The starting design was a helical minibinder of 83 residues, set against a WXG100 family type VII secretion target. The effects on binding described here, like the structures, were inferred by computation and not observed.

Target sequence: MRSKETIQQELTETRTRLSAYLAREADMLSKDGVQLYTIGSRNLQRYQTSLASVQDMIAKLQKRVRELEAELAGGSARRAVGVVPRDW

Starting design: SKSLRKMRRFARFLINEIRKLIASIKRRANRLGDEDAFRKAEEAEREVNELERALANGGSVKEIIKKMLRLYVKLNKIMKALQ

Backbone model:
């Protein structure tokens, strides 16, 4: 059994990681994607793989945030997926 | 400007790549009987058509490219899952 203080600390750390990955995704979309037009198509697949990996981590961290929020609320579920963000 | 022309050229390249991938997903989804993947490919086709129209109508090229790149990543995930 975990104290609410321990759960809250992990939630804060997870939210911080999520924020960092969201910022990285924004950079990839706004900066790196813009640069692709200068070098053409040869790096498109590498870019796509990298962005997909970042998005996968965001999804994992969002899921972890939901799990920690539910644990903090005493395990009561809100809805399984009712407030889940879109696929990014 | 020259930068804008390069971005428009790249956007047209992305449209072509997205349409190729959509066609590949449709073919594989049909072969596998995966109706959900086929439906997602049809939805993506409507989305790329809207983006192409926005590009032709003077929409923000950078925002259009961003949306196309998001779509391209999503389609690659769908294609990978169809194995």

The binder met the target through helices 1 and 3. On helix 1, F10 lay against target L36, and F13 and L14 against target L44. On helix 3, Y72 also reached target L44, while V73 rested on target Q48. Each step was compared with the parent, the best design up to that point.

## Step 1

F13P + Y72H + V73I + K74S replaced two aromatics on target L44, the valine on target Q48 and a lysine with no regular contact. The set was computed to be unfavorable, and the binder could not be placed reliably. Proline may have disrupted helix 1, although no mutation was isolated.

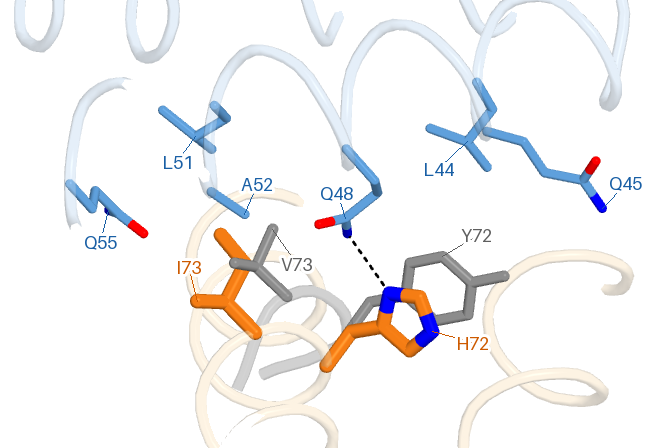
V73I and Y72H near target L44, Q45 and Q48, with old side chains gray, new ones orange and target residues blue. Only one of the repeated predictions is pictured each time, with dashes for its possible hydrogen bonds; some don't hold up in repeat predictions, and the text doesn't count them.

## Step 2

In F10V + L69K + K77V, binder F10 had covered target L36, L69 had grazed target L44 and Y47, and K77 had no consistent partner. The computed effect was unfavorable, leaving the binding mode uncertain. Shrinking one hydrophobic side chain and charging another plausibly cost nonpolar contact.

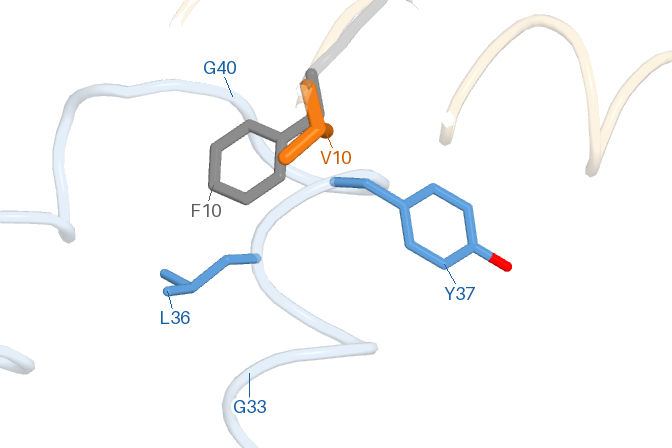
F10V overlaid on the parent's pose, near target L36 and Y37.

## Step 3

K6N + F10Q + L14F + N76E changed the binder's contacts with target L36 (F10), L44 (L14) and, marginally, Q45 (N76); K6 had none that persisted. This was computed to be unfavorable. No dependable placement emerged, perhaps because polar glutamine suited the leucine surface poorly.

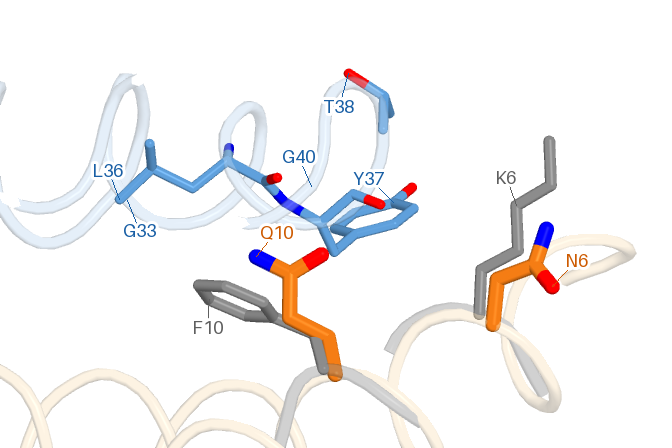
F10Q and K6N overlaid on the parent's pose, near target L36, Y37 and T38.

## Step 4

L4E + K66A + L71G involved binder residues that all lacked lasting target contacts. The combination was computed to be favorable and became the parent. The binder shifted: A66 brushed target L29, L69 settled against it too, F13 reached target G40, and E17 hydrogen-bonded to target S41. E4 and G71 remained unengaged. Shortening residue 66 may have allowed a closer approach, but credit could not be assigned.

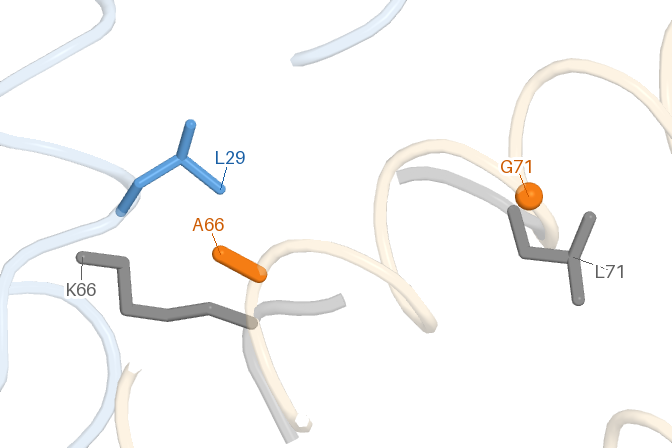
K66A and L71G, shown with target L29.

## Step 5

V73Q replaced a valine now nestled among target Q48, L51 and A52. Computation found this strongly unfavorable, with no trustworthy pose. A longer, polar side chain probably fitted badly where a compact hydrophobic one had sat.

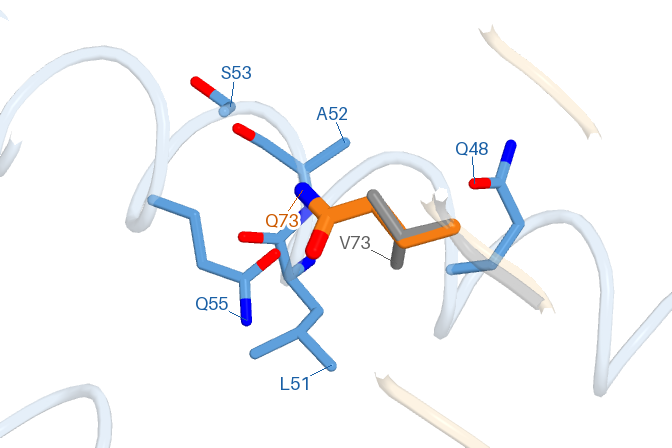
V73Q overlaid on the parent's pose, near target Q48, L51 and A52.

## Step 6

F13L + L69V + R70K + V73W altered F13 on target G40 and L44, L69 on target L29 and Y47, R70 in its salt bridge to target E25, and the valine by target L51. The computed result was strongly unfavorable, and the binder's position was unresolved. Tryptophan may have overfilled the valine's site, though any of the mutations could have contributed.

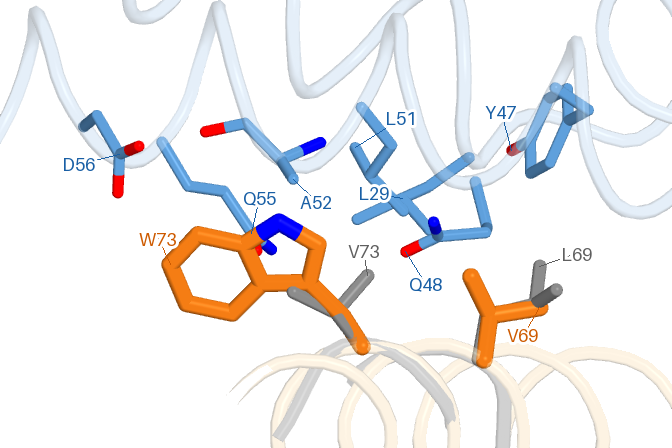
L69V and V73W overlaid on the parent's pose, near target L29, Y47 and L51.

## Step 7

Before E17Q + M68L + G71L, binder E17 had hydrogen-bonded to target S41 and leaned on target L44; the other two had no stable contacts. The mutations were computed to be unfavorable, and no convincing complex formed. Neutral glutamine may have been a weaker partner for the serine, or restoring L71 may have undone part of step 4.

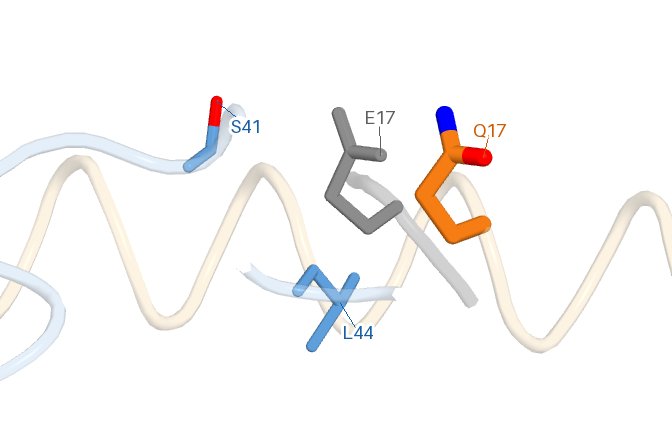
E17Q beside target S41 and L44.

## Step 8

F10M replaced a ring that by now only skimmed target V34 and Y37. It was computed to be favorable and was carried forward. M10 lay against target L36 and Y37, while binder M7 gained target V34 and R9 gained target Y37. The flexible methionine probably let helix 1 settle better in this parent.

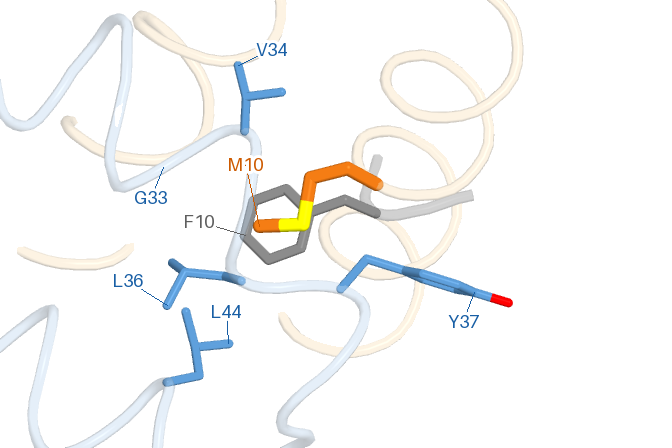
F10M near target V34, L36 and Y37.

## Step 9

M10L + L14V + V73P exchanged that methionine, the leucine on target L44 and the valine on target Q48, L51 and A52. The computed effect was strongly unfavorable, with no credible docking. Proline likely distorted helix 3, and the other mutations may have added to the loss.

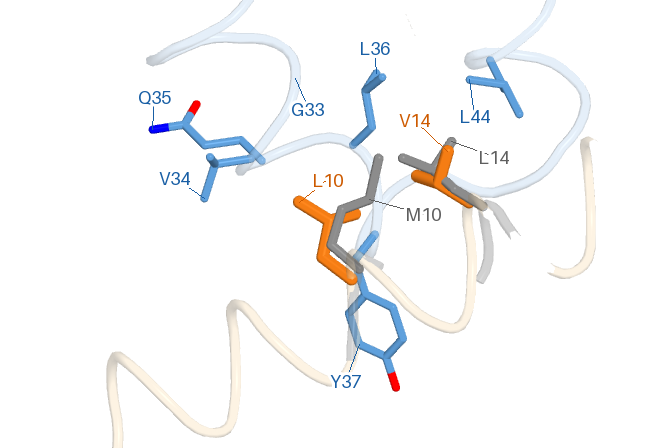
M10L and L14V overlaid on the parent's pose, near target L36, Y37 and L44.

## Step 10

E17Y replaced the glutamate that touched target S41 and L44. This was computed to be unfavorable. Y17 still met L44, but the hydrogen bond to S41 disappeared and the binder moved. Helix 1 picked up target L29, S30 and G33, while M7 left target V34, M10 left target Y37, and R70 lost its salt bridge to target E25. The bulky ring seemingly forced a poorer arrangement.

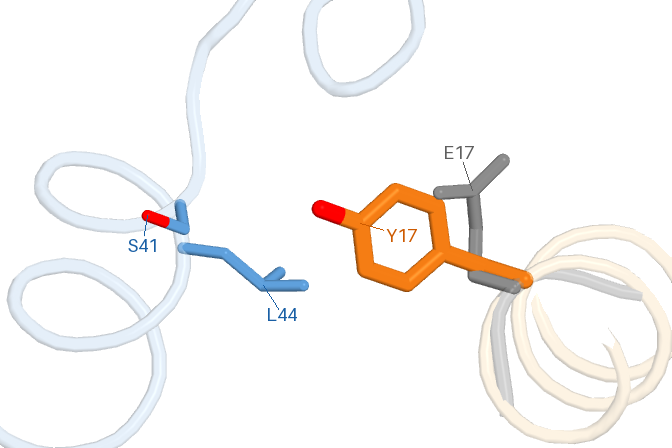
E17Y near target S41 and L44, with the parent overlaid on the new pose.

## Step 11

V73S put a small hydroxyl-bearing residue where valine had met target Q48, L51 and A52. It was computed to be strongly unfavorable, and the pose became unreliable. Since both glutamine and serine had fared badly on their own, the site appeared to need valine's nonpolar character as well as its size.

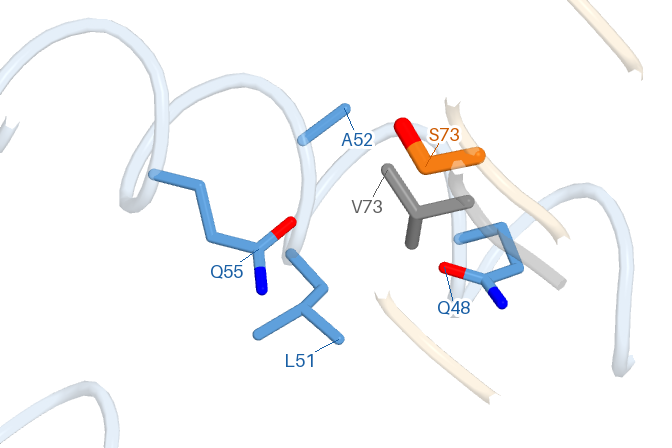
V73S near target Q48, L51 and A52.

## Step 12

L14T shortened a binder side chain resting on target L44. The computed outcome was unfavorable. T14 only grazed target Y37 and L44, and the binder slid into new contacts with target K31, V34 and Q35. R9 lost target Y37, M10 lost target L36, and the bridge from R70 to target E25 broke. Leucine's hydrophobic reach had probably helped anchor the pose.

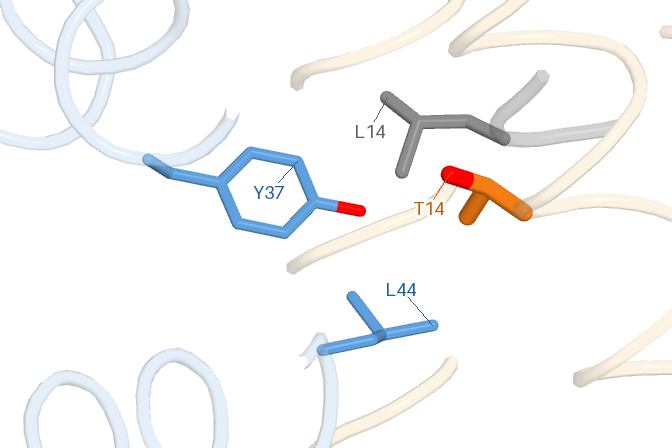
L14T beside target Y37 and L44.

## Step 13

Y72W enlarged a ring that lay against target L44 and Q48 and hydrogen-bonded to target Q45. Computation rated it strongly unfavorable, and the binder found no well-defined position. Tryptophan lacks the hydroxyl and may have been too wide for the space.

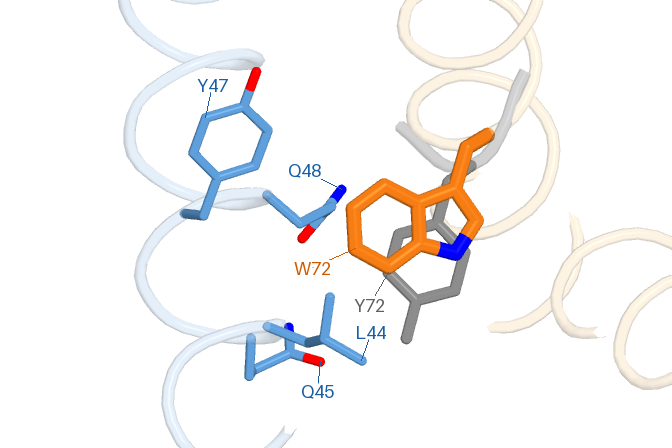
Y72W near target L44, Q45 and Q48.

## Step 14

M7Y + M10F + E47K + K74F replaced methionines on target V34 (M7) and on target L36 and Y37 (M10), plus two charged residues without regular contacts. The set was computed to be strongly favorable and became the parent.

Y7 kept target V34, and the restored F10 covered target G33, V34 and Y37. K47 and F74 both reached W88, in a loop at the target's C-terminus. Binder K6 gained target T38 and F13 gained target R42, while R9 lost target Y37. Covering the tryptophan plausibly added a hydrophobic anchor, although no mutation was tested alone. Given step 8, the better residue at position 10 may have depended on its neighbors.

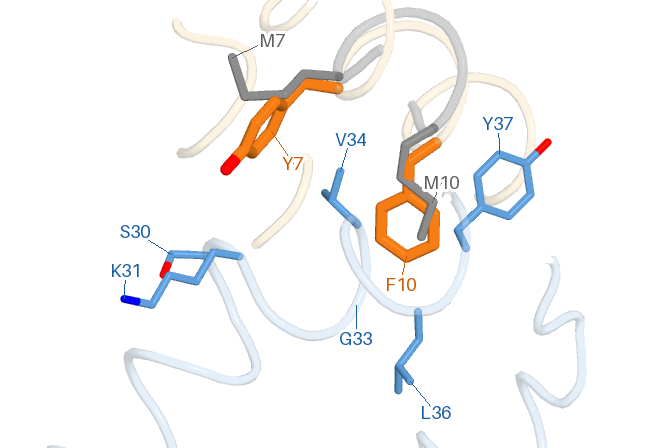
M10F and M7Y near target G33, V34 and Y37.

## Step 15

F13V + E17L + K67L + V73H changed F13 on target Y37, R42 and L44, E17 on target L44, K67 at the edge of target W88, and the valine by target L51. This was computed to be strongly unfavorable, leaving the placement in doubt. Histidine probably suited the valine's site poorly, and losing the F13 ring may also have mattered.

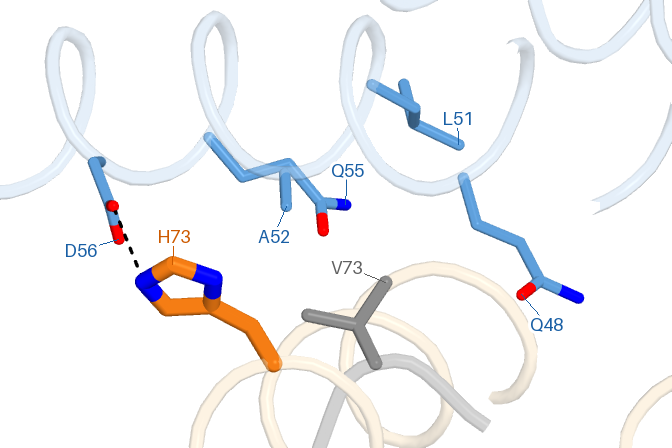
V73H near target Q48, L51 and A52.

## Step 16

F13T + K47R + F74Y + N76A altered the same F13, the K47 and F74 pair on target W88, and N76, which hydrogen-bonded to target Q45 and touched Q48. The computed effect was strongly unfavorable, with no reliable complex. Removing a ring and a hydrogen bond could explain this, but the mutations were not separated.

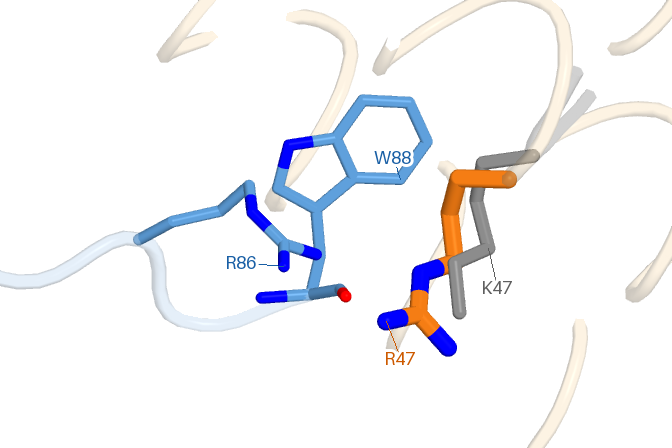
K47R near target R86 and W88.

## What the predictions favored

The best design came from step 14. It carried L4E + M7Y + E47K + K66A + L71G + K74F relative to the start, was predicted to bind far better, and had a confidently modelled interface.

Final design: SKSERKYRRFARFLINEIRKLIASIKRRANRLGDEDAFRKAEEAERKVNELERALANGGSVKEIIAKMLRGYVFLNKIMKALQ

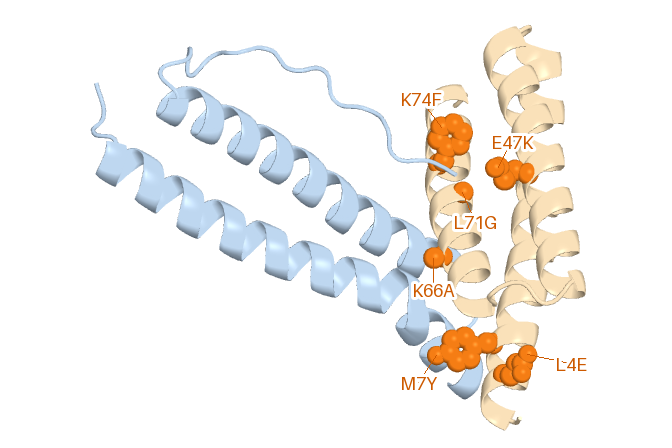
The final complex, with the target pale blue, the binder pale orange and side chains that differ from the start as orange spheres.

The predictions favored hydrophobic cover of target L44 by binder F13, L14 and Y72, with E17 alongside, and compact, nonpolar V73 against target Q48, L51 and A52. The best design also placed aromatic Y7 and F10 on the target's G33 to Y37 stretch, A66 and L69 on target L29, and K47, L51 and F74 around target W88. Polar contacts joined binder R70 to target E25, N76 to target Q45 and K77 to target D56, although R70 also sat near the like-charged target R86.

Single mutations argued against polar residues at binder position 73, a small polar residue at 14, tryptophan at 72 and tyrosine at 17. Combined mutations suggested, less firmly, avoiding proline in the contacting helices and keeping the ring at position 13.